# Minibinder replacements against a RelE/StbE family toxin

The target was an addiction module toxin of the RelE/StbE family, from Pseudomonadota.

Target sequence, possibly a single domain: MKLVWSRFALSDRDSIFSYIEAENPRAAVHVDEQIANAARRLLDFPDSGRPGRVAGTRELVIPRTSYVAAYLVDGDTVRILRVLHGAQMWPDEVTNDD

Starting minibinder, 80 residues: SEKEAFLQGTLTDEEAEEIAEEFLKAAEENISSFSPEIRKIVEKYREYFKEAKESKGEDKYVYLYALAFAAERIKRLLNQ

Predicted complex (target, then binder):
């Protein structure tokens, strides 16, 4: 299996890095390493994410961060579609706890 | 790309530093043609490169990582 990052997912990584880097460059590196490492583990465990909100996609919570990778599996390719902050997805899950 | 190779661990810190040095030289040679936004990123790049060159181990790695992101940001803005 091989790992491919969409243009949008690469832009998401850059935006996340820039946001954190302004305060703490070491924290920015750590978070991006967590994103990259989580995505790499999908090569061994491509079904470890939950079913995504968009049909045909999956979502992987990135450990010890507030981020989620949206991805799909196409043949022997894991394609990372987006890296999203959990707050952009949390409103529905927060209301589900009512 | 060189950023992808470094972030995937296929470049050593020394190789990444050499690539960053070449990138900085090219950016400095062209700086008068850059927008103020790009020039500000080049200034940050210059400071991080100085720190990377003077650092060892984890500190060097951190600055090299940040340089890879800054280089890609400059390239993206130049292609708009």
């Amino acid at each position: 299996m091989k790992l491919v990052w969409s243009r949008f997912a690469l832009s998401d990584r850059d935006s996340i890095f820039s946001y954190i880097e302004a305060e703490n460059p070491r924290a920015a590196v750590h978070v991006d390493e967590q994103i990259a490492n989580a995505a790499r583990r999908l090569l061994d465990f491509p079904d470890s994410g939950r079913p995504g909100r968009v049909a045909g996609t999956r979502e992987l919570v990135i450990p010890r961060t507030s981020y989620v990778a949206a991805y799909l599996v196409d043949g022997d390719t894991v394609r990372i579609l987006r890296v999203l902050h959990g707050a952009q997805m949390w409103p529905d899950e927060v209301t589900n706890d009512d | 790309s060189e950023k992808e190779a470094f972030l995937q661990g296929t470049l050593t810190d020394e190789e990444a530093e050499e690539i960053a040095e070449e990138f900085l030289k090219a950016a400095e040679e062209n700086i008068s043609s850059f927008s103020p936004e790009i020039r500000k990123i080049v200034e940050k790049y210059r400071e991080y490169f100085k720190e990377a060159k003077e650092s060892k181990g984890e500190d060097k790695y951190v600055y090299l990582y940040a340089l890879a992101f800054a280089a890609e940001r400059i390239k993206r803005l130049l292609n708009q």

All structures and binding outcomes were computed, not measured.

The binder laid helix 4 across a helical face of the target. Centrally, its Tyr65, Ala66 and Phe69 gathered around target Phe17, with Tyr65 also hydrogen-bonding to target Asp32. On one flank, binder Val62 rested on target Pro25, Arg26 and Val29, while binder Asp59 paired with Arg26 and binder Tyr61 hydrogen-bonded to target Glu33. On the other, binder Arg73 and Arg76 formed salt bridges with target Asp14. Arg73 also reached target Ser18 and Glu21, and Tyr48, on binder helix 3, hydrogen-bonded to that glutamate.

Each mutant was made from the best binder so far, called the parent sequence.

## 1. Positions 61, 65, 73, 76

Basically, changing tyrosine 61 to alanine, tyrosine 65 to lysine, arginine 73 to isoleucine and arginine 76 to tyrosine pushed predicted binding sharply downward. No reliable pose emerged. Removing two rings and both salt bridges to target Asp14 probably weakened the whole length of helix 4's contact.

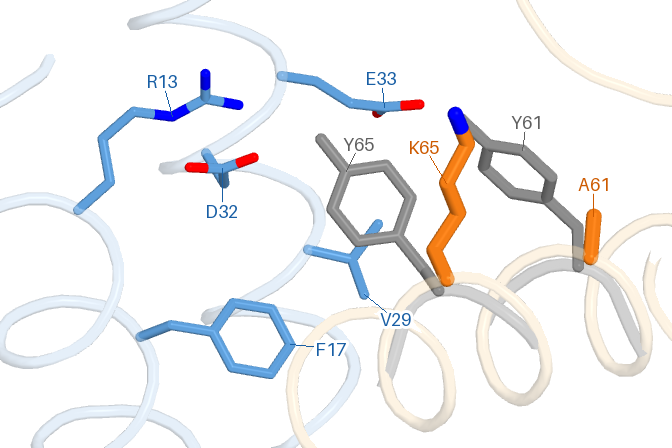
Tyrosine 65 to lysine and tyrosine 61 to alanine, overlaid on the parent pose near target Asp32 and Glu33, with old side chains gray, new ones orange and target residues blue. These views use one predicted model apiece and draw its polar contacts as dashes; the discussion ignores those that don't recur across predictions.

## 2. Positions 62, 65, 66, 69

After changing valine 62 to isoleucine, tyrosine 65 to asparagine, alanine 66 to valine and phenylalanine 69 to methionine, predicted affinity was much lower. The binder's placement became uncertain. Three residues touching target Phe17 changed together, and the short, polar asparagine seemed least able to cover that ring.

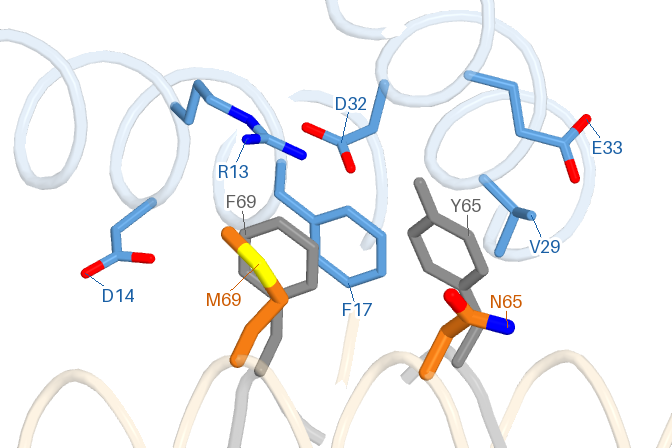
Tyrosine 65 to asparagine and phenylalanine 69 to methionine, around target Phe17.

## 3. Positions 44, 65, 69, 76

With lysine 44 to tyrosine, tyrosine 65 to aspartate, phenylalanine 69 to aspartate and arginine 76 to tyrosine, the mutant was expected to fall far behind its parent. No dependable complex was found. Both original rings had touched target Phe17 and Asp32, so aspartates plausibly traded packing for charge repulsion.

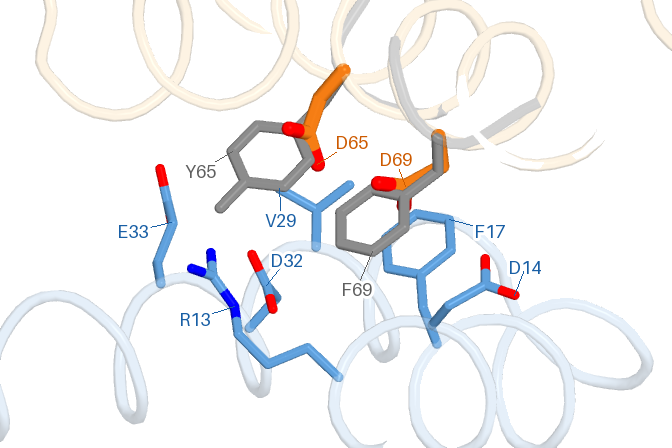
Tyrosine 65 and phenylalanine 69 to aspartate, overlaid on the parent pose near target Phe17 and Asp32.

## 4. Positions 61, 66, 76

Changing tyrosine 61 to isoleucine, alanine 66 to asparagine and arginine 76 to leucine drove modelled binding steeply downward, leaving the pose unresolved. The new hydrocarbon side chains could not reproduce the polar bonds to target Glu33 and Asp14, and asparagine may have crowded target Phe17.

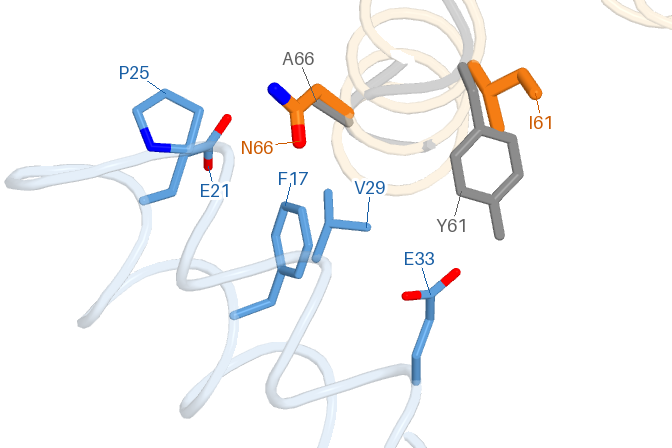
Tyrosine 61 to isoleucine and alanine 66 to asparagine, overlaid on the parent pose near target Glu33 and Phe17.

## 5. Positions 4, 58, 69, 70

After changing glutamate 4 to isoleucine, glutamate 58 to asparagine, phenylalanine 69 to methionine and alanine 70 to arginine, predicted affinity was higher. Binder Arg70 formed a salt bridge with target Glu21, where alanine had made no lasting contact. Flexible Met69 kept the ring's packing against target Arg13, Phe17 and Asp32, though not Asp14. Binder Asn58 grazed target Arg26, and position 4 stayed outside the interface. Elsewhere, binder Tyr61 and Arg76 gained packing against target Val29 and Leu10, respectively.

The new salt bridge was a plausible contributor, but its effect was not isolated. All four replacements were carried forward into the parent sequence.

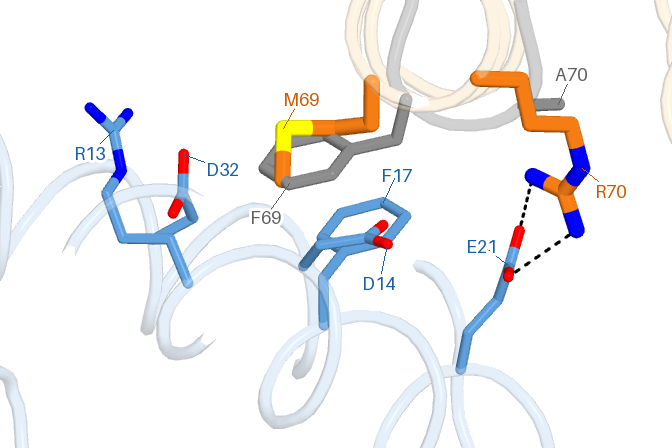
Phenylalanine 69 to methionine and alanine 70 to arginine, beside target Phe17 and Glu21.

## 6. Positions 32, 34, 62, 70

Against a mutant carrying serine 32 to aspartate, phenylalanine 34 to tyrosine, valine 62 to isoleucine and arginine 70 to alanine, the parent sequence was the better predicted binder. Binder positions 32 and 34 remained out of contact, and Ile62 kept valine's partners. Losing the salt bridge to target Glu21 offered the simplest explanation, although binder Tyr61 also left target Val29.

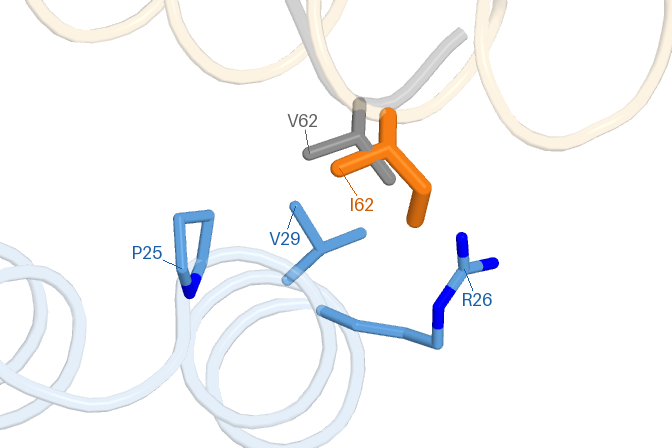
Valine 62 to isoleucine, beside target Pro25, Arg26 and Val29.

## 7. Positions 4, 44, 62

Basically, changing isoleucine 4 to glutamate, lysine 44 to leucine and valine 62 to isoleucine pushed computed binding downward. Binder Leu44 gained packing against target Glu21, as did binder Arg70 against target Phe17, while position 4 still made no stable contact. However, binder Ile62, Tyr61, Tyr65 and Arg76 lost touch with target Pro25, Val29, Phe17 and Leu10, respectively. These scattered losses may have outweighed the gains.

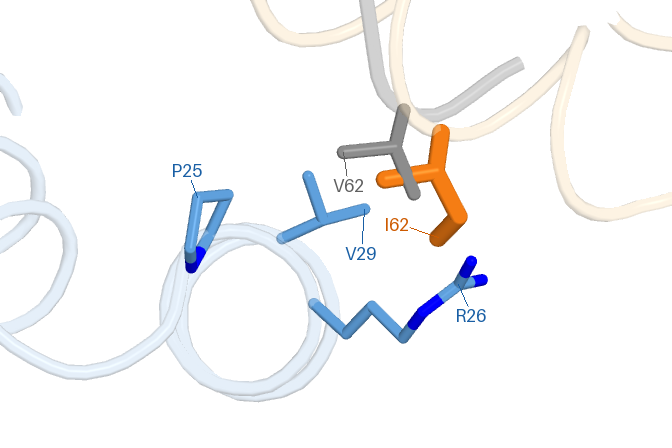
Valine 62 to isoleucine, with target Pro25, Arg26 and Val29.

## 8. Positions 7, 8, 65, 69

After changing leucine 7 to glutamate, glutamine 8 to lysine, tyrosine 65 to asparagine and methionine 69 to tryptophan, expected affinity was far lower. With no trustworthy pose, explanations were tentative. Packing around target Phe17 was probably disturbed, and lysine brought positive charge where glutamine had leaned on target Arg40.

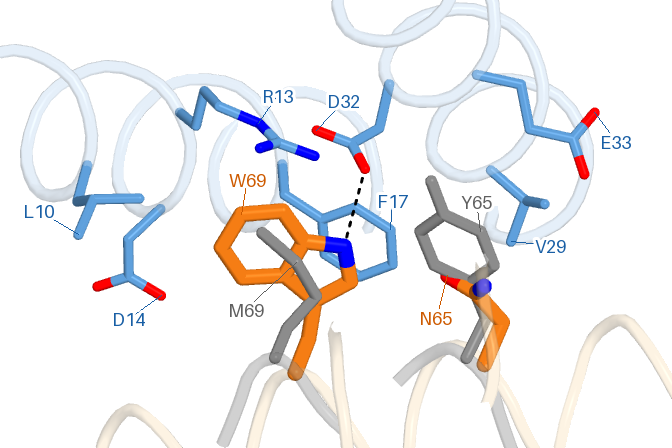
Methionine 69 to tryptophan and tyrosine 65 to asparagine, near target Phe17 and Asp32.

## 9. Positions 8, 59, 62

With glutamine 8 to lysine, aspartate 59 to lysine and valine 62 to glycine, the mutant trailed its parent badly in predicted binding and could not be placed reliably. Target Arg26 had paired with the aspartate and touched the valine. Reversing one's charge and deleting the other's side chain likely undid that flank.

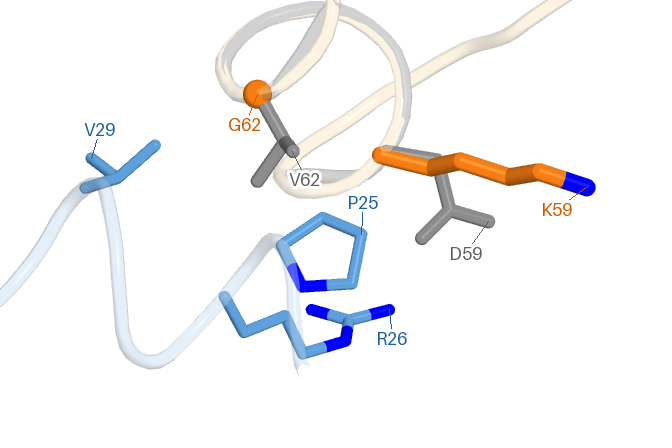
Valine 62 to glycine and aspartate 59 to lysine, overlaid on the parent pose near target Arg26.

## 10. Positions 7, 62, 76

Changing leucine 7 to tyrosine, valine 62 to asparagine and arginine 76 to leucine sent predicted binding sharply downward. Binder Asn62 retained target Val29 but lost Pro25 and Arg26. Binder Leu76 met target Arg7 and Ser11, giving up Leu10 and the Asp14 salt bridge. Binder Tyr7 rested on target Ala36, whereas leucine had brushed target Arg13. The new packing apparently could not compensate.

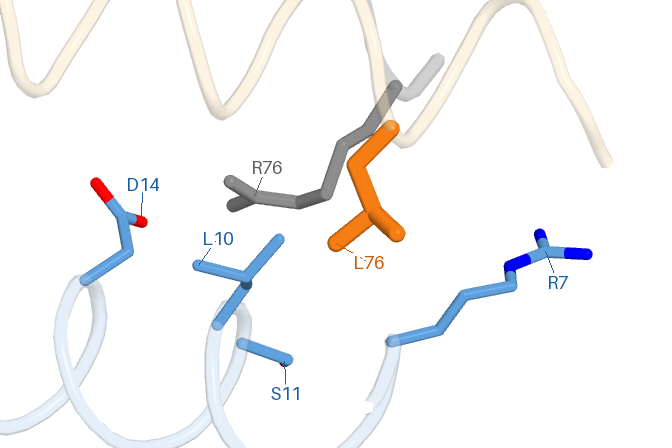
Arginine 76 to leucine, among target Arg7, Leu10, Ser11 and Asp14.

## 11. Positions 48, 65, 70, 73

After changing tyrosine 48 to phenylalanine, tyrosine 65 to asparagine, arginine 70 to glutamate and arginine 73 to glutamine, computed affinity was much lower and the pose uncertain. Besides losing a central ring, the binder gave up the hydroxyl and positive charge that had engaged target Glu21, offering a probably repulsive acid instead.

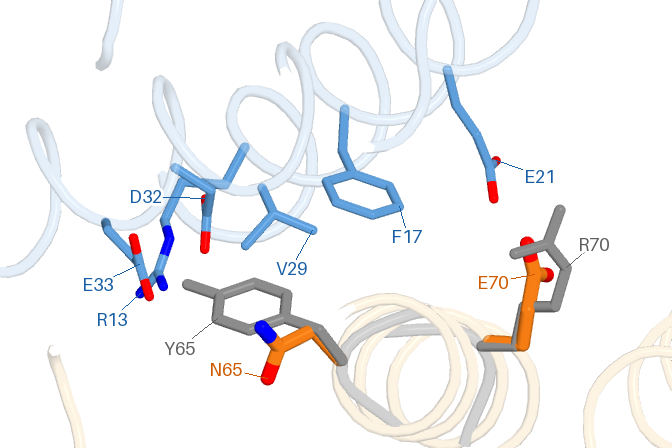
Tyrosine 65 to asparagine and arginine 70 to glutamate, overlaid on the parent pose near target Phe17 and Glu21.

## 12. Positions 59, 65, 69, 73

Against aspartate 59 to glycine, tyrosine 65 to tryptophan, methionine 69 to leucine and arginine 73 to isoleucine, the parent sequence was by far the better predicted binder. No convincing arrangement emerged. The centre stayed hydrophobic, but its altered shape, or the removal of salt bridges to target Arg26 and Asp14, could have explained the fall.

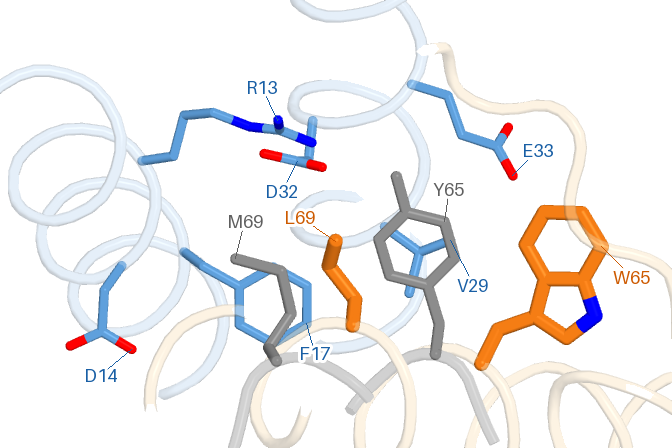
Tyrosine 65 to tryptophan and methionine 69 to leucine, around target Phe17 and Asp32.

## 13. Positions 62, 69, 76

Basically, changing valine 62 to phenylalanine, methionine 69 to arginine and arginine 76 to glutamine pushed modelled binding far downward, with no settled pose. Phenylalanine may have been too bulky beside target Pro25, and arginine too polar against target Phe17. Neutral glutamine could not preserve the salt bridge to target Asp14.

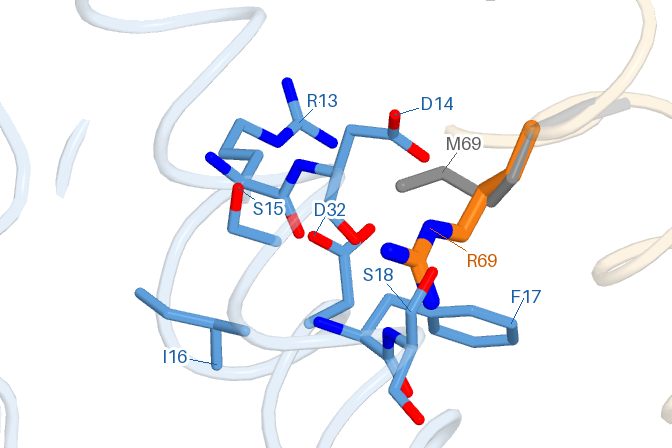
Methionine 69 to arginine, overlaid on the parent pose near target Arg13, Asp14 and Phe17.

## 14. Positions 48, 62, 65

After changing tyrosine 48 to glycine, valine 62 to alanine and tyrosine 65 to phenylalanine, predicted affinity was much lower and the complex poorly defined. Phenylalanine kept the ring but lacked the hydroxyl that had bonded to target Asp32. Lost side-chain contact with target Glu21, Pro25 and Val29 might have mattered just as much.

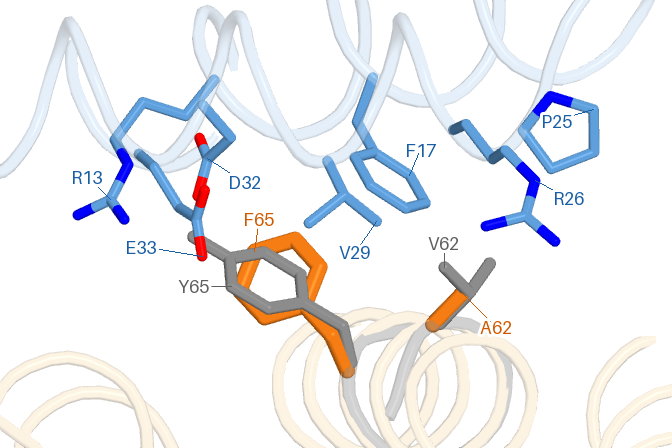
Tyrosine 65 to phenylalanine and valine 62 to alanine, overlaid on the parent pose near target Val29 and Asp32.

## 15. Positions 65, 70, 73, 76

With tyrosine 65 to glycine, arginine 70 to leucine, arginine 73 to serine and arginine 76 to lysine, the mutant was expected to bind far less well than its parent. Its position remained undetermined. A lone lysine probably could not replace three arginines along target Asp14 and Glu21, especially without the central tyrosine.

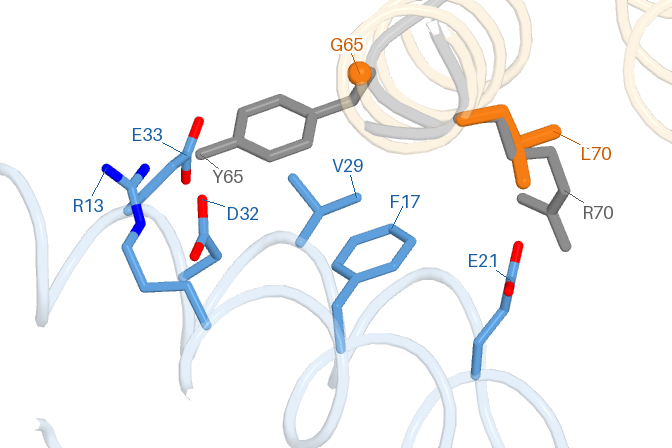
Tyrosine 65 to glycine and arginine 70 to leucine, overlaid on the parent pose near target Phe17 and Glu21.

## 16. Positions 8, 31, 65, 73

Changing glutamine 8 to lysine, isoleucine 31 to leucine, tyrosine 65 to lysine and arginine 73 to glutamate drove predicted binding steeply downward. No reliable pose remained. Lysine might have suited target Asp32 electrostatically but lacked tyrosine's flat packing surface, and glutamate likely repelled target Asp14. Binder position 31 had been outside the interface.

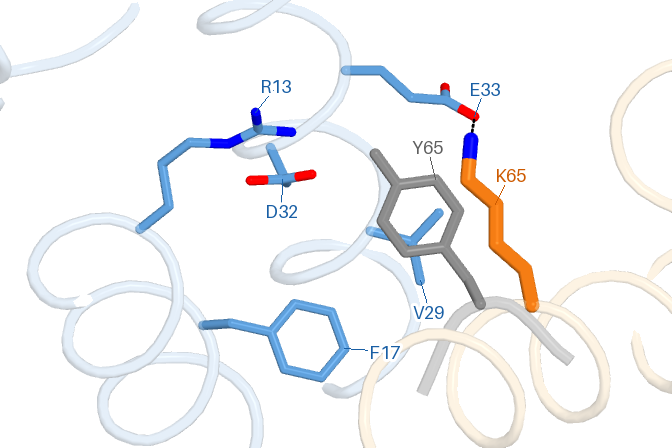
Tyrosine 65 to lysine, near target Phe17, Asp32 and Glu33.

## 17. Positions 7, 8, 70

After changing leucine 7 to glutamine, glutamine 8 to methionine and arginine 70 to glutamate, computed affinity was far lower and the placement doubtful. The central residues were untouched, which pointed to repulsion from target Glu21. Altered helix 1 contacts with target Arg13 and Arg40 could also have contributed.

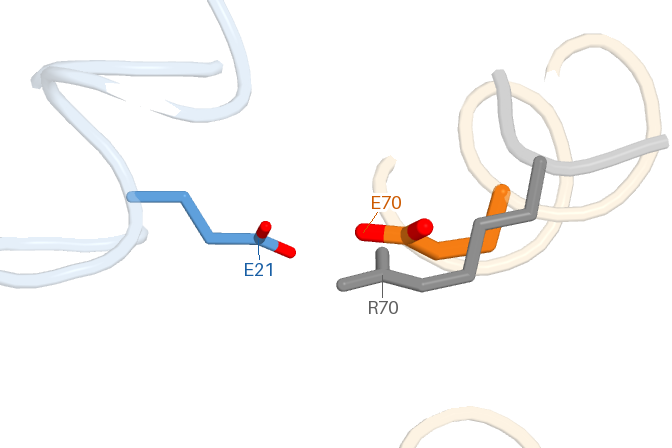
Arginine 70 to glutamate, with target Glu21.

## 18. Positions 58, 65, 66, 73

Against asparagine 58 to histidine, tyrosine 65 to proline, alanine 66 to serine and arginine 73 to isoleucine, the parent sequence was much the stronger predicted binder. The mutant had no credible pose. Proline, lacking a backbone amide hydrogen, may have distorted helix 4, while isoleucine could not keep the polar bonds to target Asp14 and Ser18.

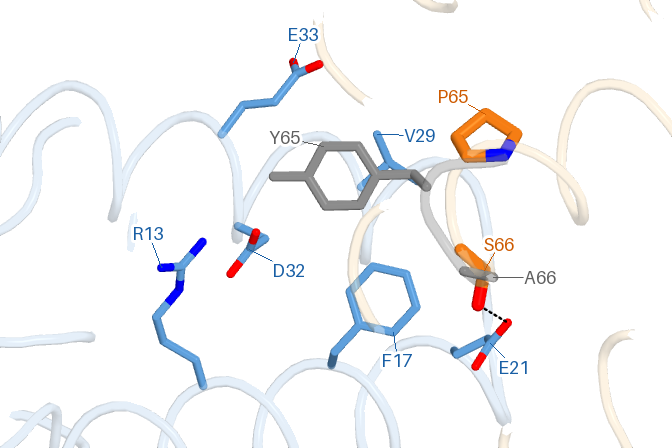
Tyrosine 65 to proline and alanine 66 to serine, near target Phe17 and Val29.

## 19. Positions 52, 62, 72

Basically, changing alanine 52 to leucine, valine 62 to isoleucine and glutamate 72 to aspartate pushed predicted binding upward. The contacts did not explain why. Binder Ile62 touched target Pro25, Arg26 and Val29 as valine had, and the other two positions made no lasting contact before or after. Binder Lys3 even approached the like-charged target Arg13. All three replacements were kept.

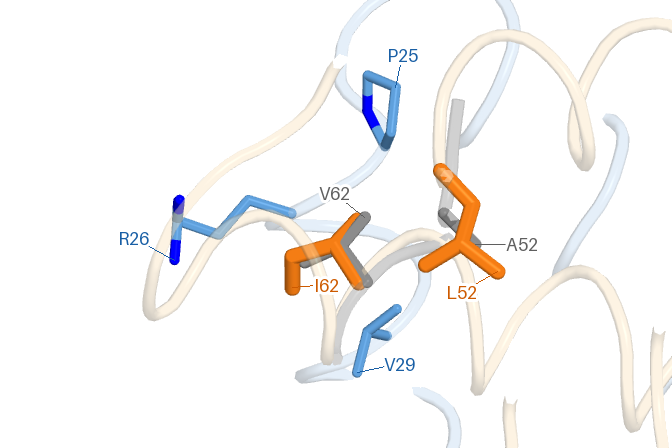
Valine 62 to isoleucine and alanine 52 to leucine, with target Pro25, Arg26 and Val29.

## The best design and what the target wants

Mutant 19, which also carried the replacements from mutant 5, was the best predicted binder and had a confidently modelled interface.

Final sequence: SEKIAFLQGTLTDEEAEEIAEEFLKAAEENISSFSPEIRKIVEKYREYFKELKESKGNDKYIYLYALAMRADRIKRLLNQ

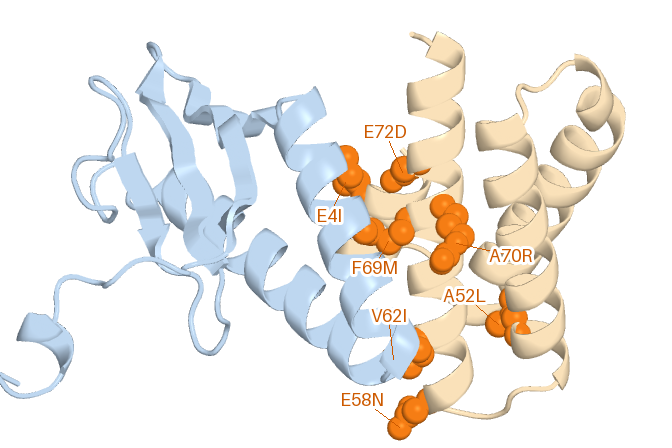
The final complex, with the target pale blue, the binder pale orange and side chains differing from the start as orange spheres.

The predictions favored a helix with a hydrophobic centre and charge-matched flanks, although no replacement was tested alone. Over target Phe17, they favored tyrosine at binder position 65, a small alanine at 66, and methionine or phenylalanine at 69. Tyr65 combined packing with a hydrogen bond to target Asp32, and every mutant lacking it fared far worse. Against target Pro25, Arg26 and Val29, position 62 suited a branched hydrophobic residue, with no clear preference between valine and isoleucine.

Around that centre, the predictions favored binder arginines at 70, 73 and 76 facing target Glu21 and Asp14, an aspartate at 59 facing target Arg26, and tyrosines at 48 and 61 hydrogen-bonding to target Glu21 and Glu33. They disfavored combinations that reversed those charges, exchanged salt bridges for hydrocarbon, put short polar or charged residues over target Phe17, or introduced glycine or proline into the binding helix.